# Designing a minibinder against KdsC

The target is the bacterial 3-deoxy-D-manno-octulosonate 8-phosphate phosphatase KdsC.

Target sequence: MKEIKLIVYDFDGVMTDNHVFVDENGKETVMVNRGDGWGVNMIRALGIRQVIISTEVNPVVEKRANKLKLDVIHGVDDKRITLIKYCEQEGIDLQDVMYIGNDLNDYEAMNVVGVKGVPADAEPEVKKIADWVSRKNGGDGVVRDLARTLSEVASV

Starting binder: QEEEERNERILEKAMPEVEFEDEAEKEEFRRMFYRLRSSNAAKYFREAVKASKNGDFTAFAAARQ

Computed backbone of the complex, before any changes:
């Protein structure tokens, strides 16, 4: 039996709903969900490491990660390569990783991890390979829903 | 006994990091934490997640033996 040692979150479409407010100066604002703070802190309390890996260059990703006290790697070109390098540096076996993604650029990274998760509104291609499908759409508290799922199973 | 005190210290560190809407949500967090700790959910996480998808808890129950 191998326990999960790391959960990797995509940001856009998992911790957000993929909508962006854009003002006339090009400033972008996203909406995040308090339930992810609830979920991240529950999972941290269980002793599981967590990181955000995102292609997004906008500083909002880092600001949200810092608020949640999460490691973050953003502005990446290839999520699979980045994930592999991170796990090598941290001494983490990819089979002990859960990756939560929602879109085609997550597909290759999801295929190399032990557990694959998606929000309810994820793209069909990634949903098809998922081990866990959240009851929540991206931005609606996917990480809290993960914690609740574990609790519901634990009570059986 | 020592495990209960360790769990309480972990919870005391975690709860201030969460923005609770009310006392009921705070109590839910506490109850869930203890449920997850007593079930060793972190250790059997893979089986728990896969069981939730299929509705089949046999592998999860067996893994916890």
């Amino acid at each position: 039996m191998k326990e999960i040692k790391l959960i990797v979150y995509d940001f856009d479409g998992v911790m957000t709903d993929n909508h962006v407010f854009v003002d006339e100066n090009g400033k972008e604002t996203v909406m995040v969900n308090r339930g992810d703070g609830w979920g991240v802190n529950m999972i941290r309390a269980l002793g599981i490491r967590q990181v955000i890996i995102s292609t997004e260059v906008n500083p909002v990703v880092e600001k949200r990660a810092n608020k949640l006290k999460l490691d973050v790697i953003h502005g990446v070109d290839d999520k699979r390569i980045t994930l592999i390098k991170y796990c090598e540096q941290e001494g983490i076996d990819l089979q002990d990783v859960m990756y939560i993604g929602n879109d085609l650029n997550d597909y290759e990274a999801m295929n190399v991890v032990g557990v694959k998760g998606v929000p309810a509104d994820a793209e069909p291609e990634v949903k098809k390979i998922a081990d866990w499908v959240s009851r929540k759409n991206g931005g609606d508290g996917v990480v809290r829903d993960l914690a609740r799922t574990l609790s519901e199973v634990a009570s059986v | 006994q020592e495990e209960e005190e360790r769990n309480e210290r972990i919870l005391e560190k975690a709860m201030p990091e969460v923005e609770f809407e009310d006392e009921a949500e705070k109590e839910e967090f506490r109850r869930m934490f203890y449920r997850l700790r007593s079930s060793n959910a972190a250790k059997y996480f893979r089986e728990a997640v896969k069981a939730s998808k299929n509705g089949d808890f046999t592998a999860f129950a067996a893994a916890r033996q």

Every structure and outcome here comes from computational prediction, not laboratory measurement.

## V49I+F57Y

Problem: Binder Val49 rests against target Trp132, and binder Phe57 against target Val153 and Val156. If the starting design acquires V49I+F57Y, which way does predicted binding move?

Solution: Upward, so this variant becomes the running best. Ile49 additionally reaches target Val115 and Asp131, while Tyr57 keeps the same partners. Isoleucine's extra carbon may improve packing, though neither edit is tested alone.

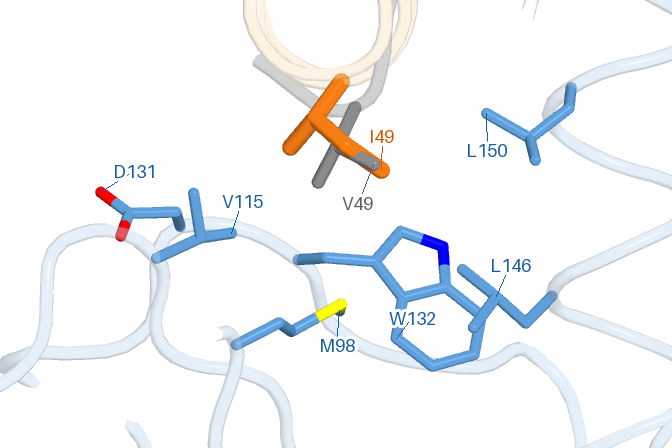
V49I near target Val115, Asp131 and Trp132, with the old side chain gray, the new one orange and target residues blue. Here and below, any dashes link polar atoms that lie close in one sampled model; the discussion ignores those that don't recur across predictions.

## F29Y+R35H

Problem: Binder Phe29 touches target Trp38, Asn41 and Met42; binder Arg35 hydrogen-bonds to target Ser151. Where does F29Y+R35H stand against the running best?

Solution: Behind it in predicted binding. New hydrogen bonds form with target Asn41 and Ser155, so the contacts do not readily explain the loss. Burying the tyrosine hydroxyl may cost more than its bond repays.

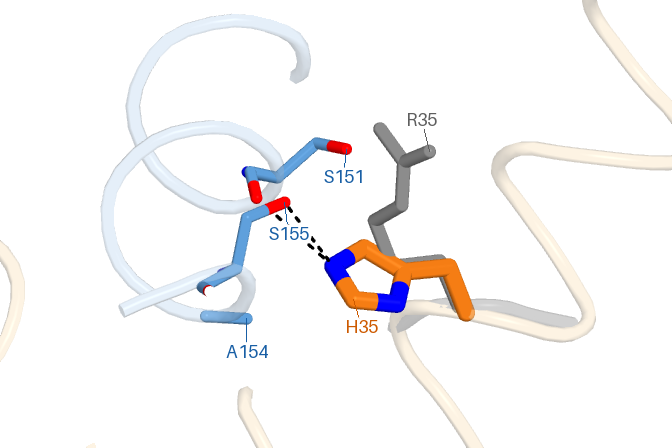
R35H beside target Ser151, Ala154 and Ser155.

## F45Y+R46H

Problem: Binder Phe45 sits among target Ile4, Ile7, Ile48, Met98, Leu146 and Leu150; binder Arg46 forms a salt bridge with target Asp96. Does F45Y+R46H favor or disfavor complex formation?

Solution: The prediction strongly disfavors it. The binder cannot be placed reliably, leaving no contacts to interpret. A hydroxyl may suit this greasy pocket poorly, and histidine lacks arginine's reach and dependable charge.

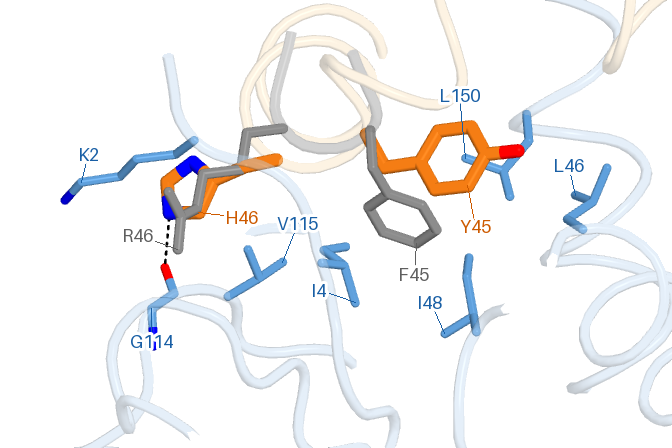
F45Y+R46H with target Ile4, Ile48, Val115 and Leu150.

## E17D+R64P

Problem: Binder Glu17 has a salt bridge to target Lys69 and a backbone hydrogen bond with target Asn41; binder Arg64 grazes target Ala154. Is E17D+R64P an upgrade?

Solution: No, a large predicted downgrade. Asp17 keeps the bridge but loses the hydrogen bond, and Pro64 makes no lasting contact. Proline may also disturb the binder's fourth helix.

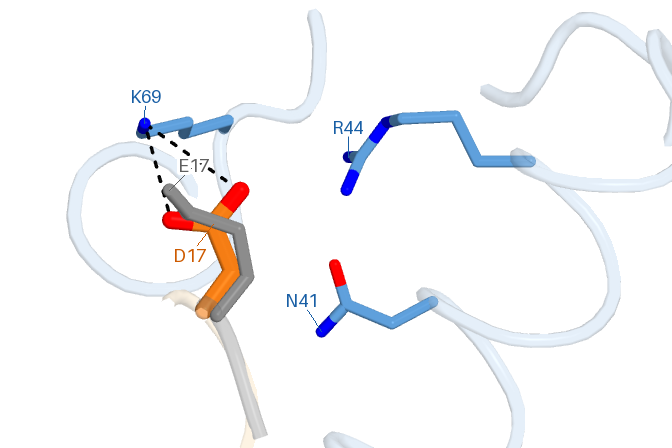
E17D near target Asn41, Arg44 and Lys69.

## F20E+E25R

Problem: Binder Phe20 and Glu25 both touch target Trp38, and Glu25 pairs with target Arg144. If the running best acquires F20E+E25R, where does binding go?

Solution: Sharply downward, by prediction. Glu20 loses steady contact, and Arg25 only brushes the tryptophan. Likely costs are lost aromatic packing and a positive charge near the target's arginine.

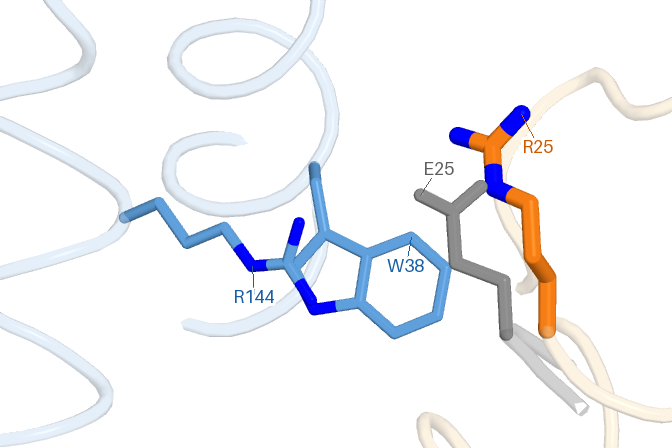
E25R beside target Trp38 and Arg144.

## F33Y+L36G

Problem: In the binder's second helix, Phe33 touches target Met42 and Ala45, and Leu36 touches target Met42, Leu46, Leu150 and Ser151. Where does F33Y+L36G stand?

Solution: Far behind the running best in predicted binding. Tyr33 adds target Leu46, but Gly36 hardly reaches anything. Glycine probably leaves a cavity and loosens the helix, although the tyrosine could share the blame.

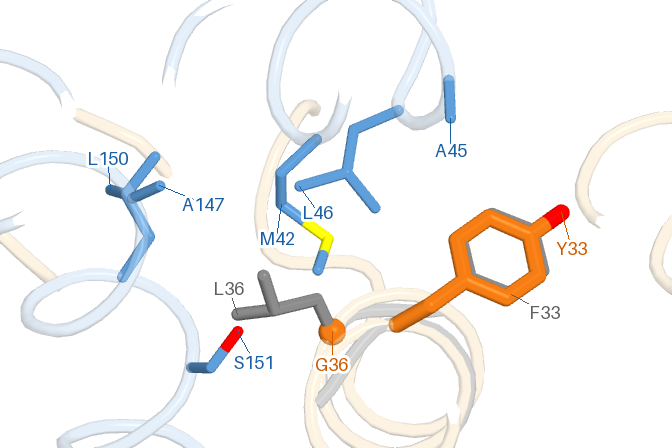
F33Y+L36G among target Met42, Ala45, Leu46 and Leu150.

## F29M+R37V

Problem: Binder Phe29 lies against target Trp38, Asn41 and Met42, and binder Arg37 against target Leu46. Is complex formation favored by F29M+R37V?

Solution: It is heavily disfavored in the prediction. Met29 trades target Asn41 for Arg144, and Val37 makes only glancing contact. Methionine may replace a flat ring poorly, while valine is short and less comfortable in helices.

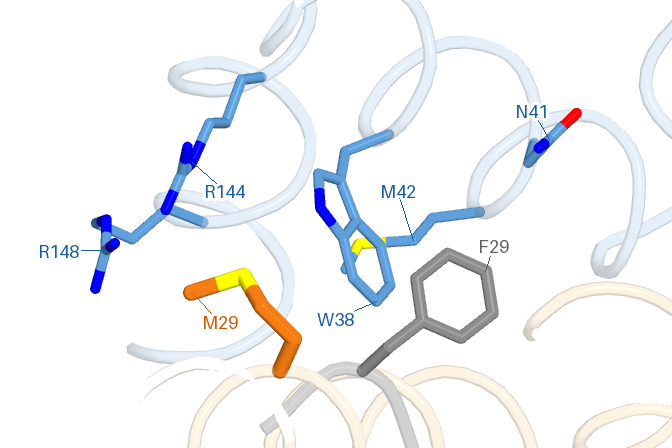
F29M near target Trp38, Asn41, Met42 and Arg144.

## Q1S+A41I

Problem: Neither Gln1, at the binder's tip, nor Ala41, in its third helix, holds steady contact with the target. Is Q1S+A41I an upgrade?

Solution: Yes, a predicted upgrade, and both edits carry forward. Ser1 stays unengaged, while Ile41 reaches target Leu46 and Leu150. Added hydrophobic packing is a plausible reason, though the edits are not separated.

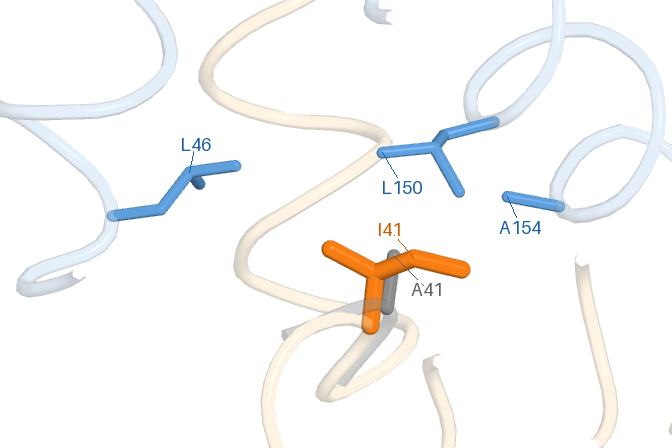
A41I beside target Leu46, Leu150 and Ala154.

## L36V+A48R

Problem: Binder Leu36 nestles against target Met42, Leu46, Leu150 and Ser151; binder Ala48 touches target Val153. Which way does binding move with L36V+A48R?

Solution: Predicted binding falls steeply. Arg48 gains hydrogen bonds to the backbone of target Val153 and Val156, but Val36 loses target Met42, as does binder Met32. The new bonds apparently cannot offset thinner packing, or arginine's bulk brings its own cost.

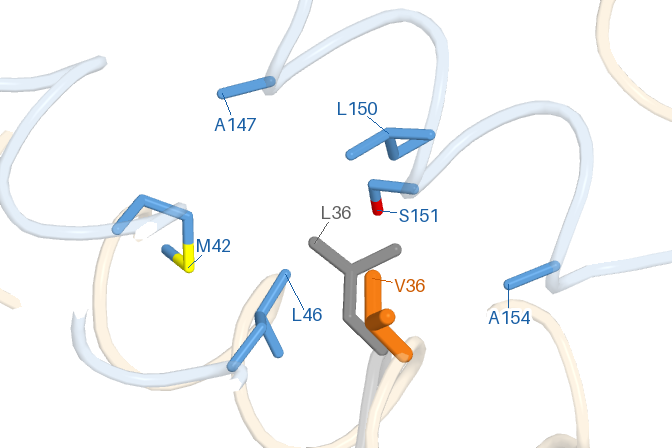
L36V among target Met42, Leu46, Leu150 and Ser151.

## F45R+R46Q

Problem: Binder Phe45 fills the target's hydrophobic pocket, while binder Arg46 pairs with target Asp96. How does F45R+R46Q compare with the running best?

Solution: It is predicted to trail far behind. Arg45 loses target Ile7, Met98 and Leu146, and Gln46 makes hydrogen bonds to the target backbone but no salt bridge. Putting charge into a nonpolar pocket is probably expensive.

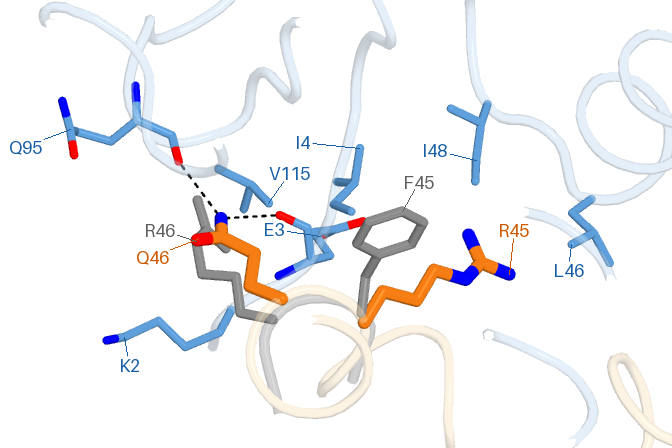
F45R+R46Q near target Lys2, Ile4, Ile48 and Gln95.

## A42P+F60Y

Problem: Binder Ala42 touches target Ile48, and binder Phe60 touches target Val153. Is complex formation favored or disfavored by A42P+F60Y?

Solution: Favored, the prediction says, making this variant the running best. Both contacts persist, and Pro42 gains a backbone-to-backbone hydrogen bond with target Ile4. Proline is often tolerated near the start of a helix, as here, and its larger nonpolar surface may help seat the binder. Each edit's share is uncertain.

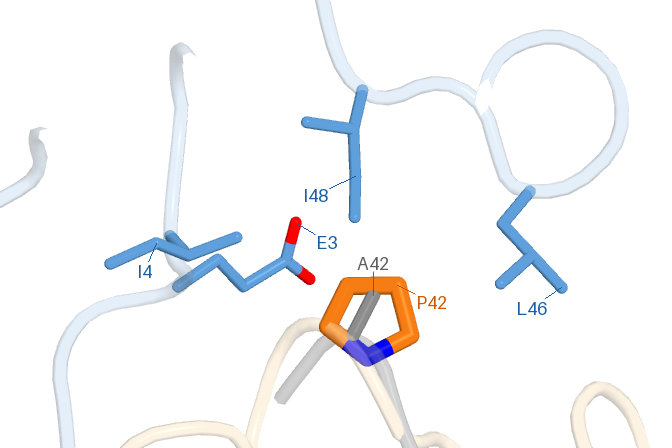
A42P beside target Glu3, Ile4, Leu46 and Ile48.

## S39A+Y60F

Problem: Binder Ser39 skims target Ala154, and binder Tyr60 leans on target Val153. Is S39A+Y60F an upgrade?

Solution: More of a predicted sidegrade, so the running best stays. Ala39 remains peripheral, and Phe60 touches target Val153 and Ala154. Neither hydroxyl seems important, which hints that the preceding gain owes more to position 42.

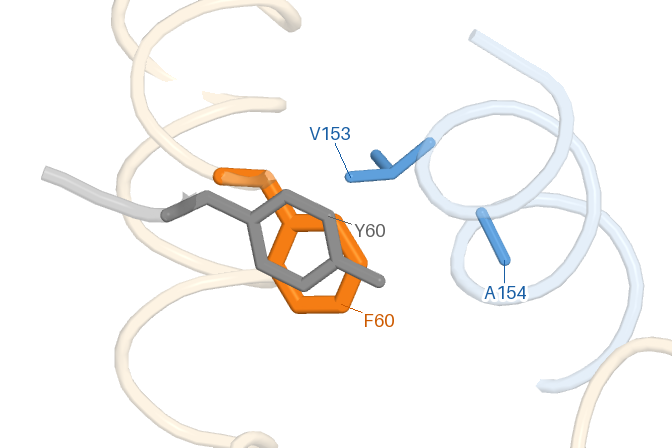
Y60F against target Val153 and Ala154.

## R37K+T58A

Problem: Binder Arg37 lies on target Leu46, while binder Thr58 has no stable target partner. If the running best takes on R37K+T58A, where does binding move?

Solution: Probably nowhere; the prediction stays flat and neither edit is kept. Lys37 preserves the leucine contact, and Ala58 remains unengaged. Lysine's long carbon chain likely stands in for arginine's.

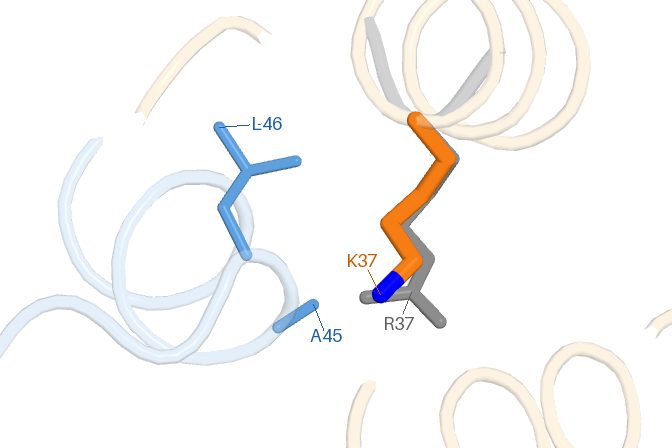
R37K near target Ala45 and Leu46.

## F45R+I49V

Problem: Binder Phe45 occupies the nonpolar pocket, and binder Ile49 touches target Val115, Asp131, Trp132 and Leu150. Where does F45R+I49V stand?

Solution: Far behind the running best in predicted binding. No trustworthy arrangement of the complex emerges. Arginine again accompanies a large loss, suggesting that the pocket resists charge, while valine may surrender nearby packing.

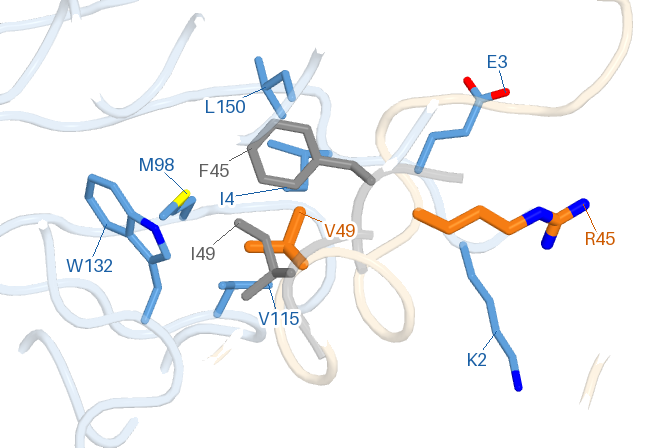
F45R+I49V with target Ile4, Met98, Val115, Trp132 and Leu150.

## P42V+K43N

Problem: Binder Pro42 touches target Ile48 and bonds through its backbone to target Ile4; binder Lys43 brushes the target's N-terminus. Does P42V+K43N favor or disfavor complex formation?

Solution: Neither; predicted formation is about the same, and the running best stays. Val42 contacts target Leu46 and Ile48 without the backbone bond, while Asn43 remains marginal. Proline thus seems replaceable by another compact nonpolar residue.

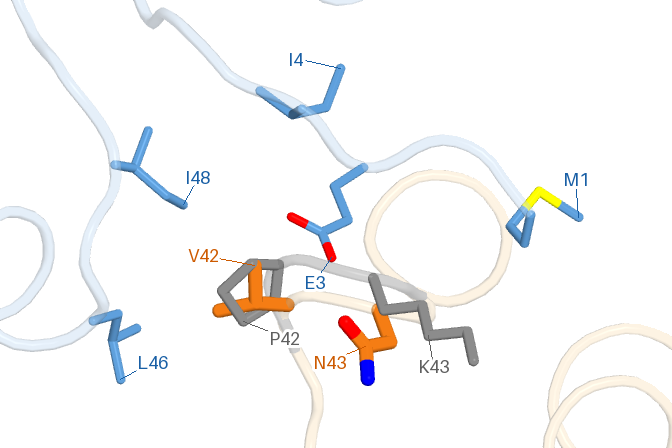
P42V+K43N near target Met1, Glu3, Leu46 and Ile48.

## I41S+F45L

Problem: Binder Ile41 touches target Leu150, and binder Phe45 touches target Ile4, Ile7, Ile48, Met98 and Leu150. Is I41S+F45L an upgrade?

Solution: No, a severe predicted downgrade. Ser41 scarcely meets the target, and Leu45 retains only target Ile4 and Leu150. The pocket may need size as well as hydrophobicity, though losing isoleucine could also matter.

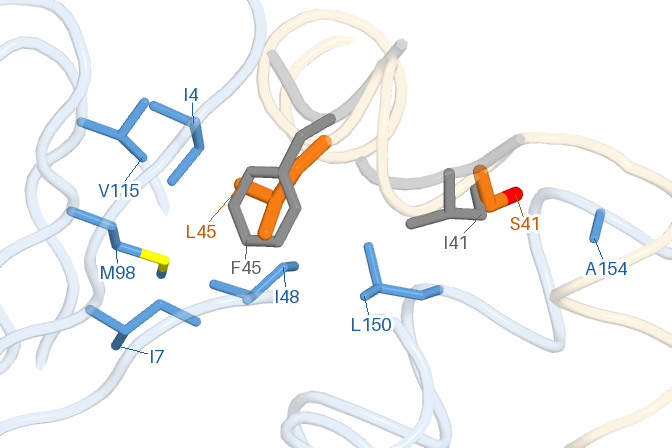
I41S+F45L among target Ile4, Ile7, Ile48, Met98 and Leu150.

## R35T+K43W

Problem: Binder Arg35 hydrogen-bonds to target Ser151 and touches target Ala154 and Ser155; binder Lys43 sits at the interface's edge. Which direction does binding take with R35T+K43W?

Solution: It is predicted to stay level, and the edits are dropped. Thr35 keeps only target Ala154, while Trp43 settles against target Lys2 and Glu3. Either the changes cancel or both positions matter little.

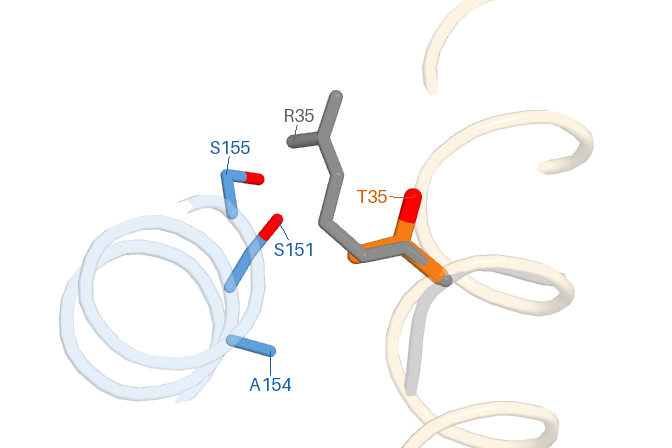
R35T beside target Ser151, Ala154 and Ser155.

## E19L+M32W

Problem: Binder Glu19 forms salt bridges with target Arg34 and Lys67; binder Met32 fits among target Trp38, Met42, Ala147, Arg148 and Ser151. Where does E19L+M32W stand against the running best?

Solution: Far behind, by prediction. Leu19 touches target Trp38 and Asn41 and makes a backbone hydrogen bond with target Arg34, but the bridges vanish. Trp32 loses target Met42. Lost charge pairing and an oversized ring may both contribute.

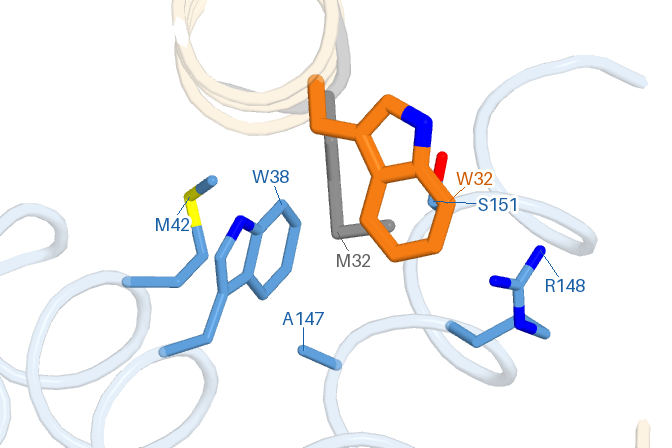
M32W among target Trp38, Met42, Ala147, Arg148 and Ser151.

## What KdsC wants from a binder

The overall best design carries V49I+F57Y, Q1S+A41I and A42P+F60Y. It has a confidently modelled interface and is predicted to bind far better than the start.

Final binder: SEEEERNERILEKAMPEVEFEDEAEKEEFRRMFYRLRSSNIPKYFREAIKASKNGDYTAYAAARQ

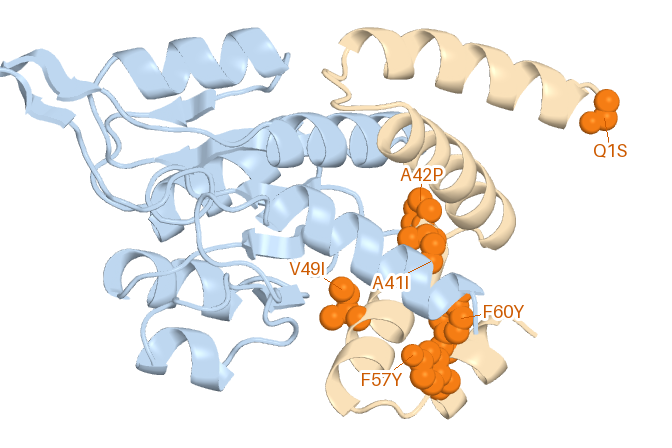
The final complex, with the target pale blue, the binder pale orange and side chains that differ from the start as orange spheres.

The predictions favor closely fitted hydrophobic side chains, although paired edits make each positional preference an inference. On the binder's third helix, that means Phe45 in the pocket around target Ile4, Ile48 and Met98, flanked by Ile41 and Ile49, with proline or valine at 42. On the second helix, Phe29, Met32 and Leu36 cover the patch formed by target Trp38, Met42 and Leu46, helped by the binder's loop residue Phe20.

Around this core, the predictions favor acidic binder residues Glu17, Glu19 and Glu25 facing the target's lysines and arginines, binder Arg46 facing target Asp96, and a long side chain at binder position 37. Binder positions 39, 43 and 58 appear permissive, and 60 accepts phenylalanine or tyrosine.

The predictions disfavor variants that put polarity or a smaller side chain at 45, shorten 36, replace Phe29, enlarge 32, break up the charge pairing, or place glycine or proline well into a helix. Extra hydrogen bonds do not appear to make up for a poorer hydrophobic fit.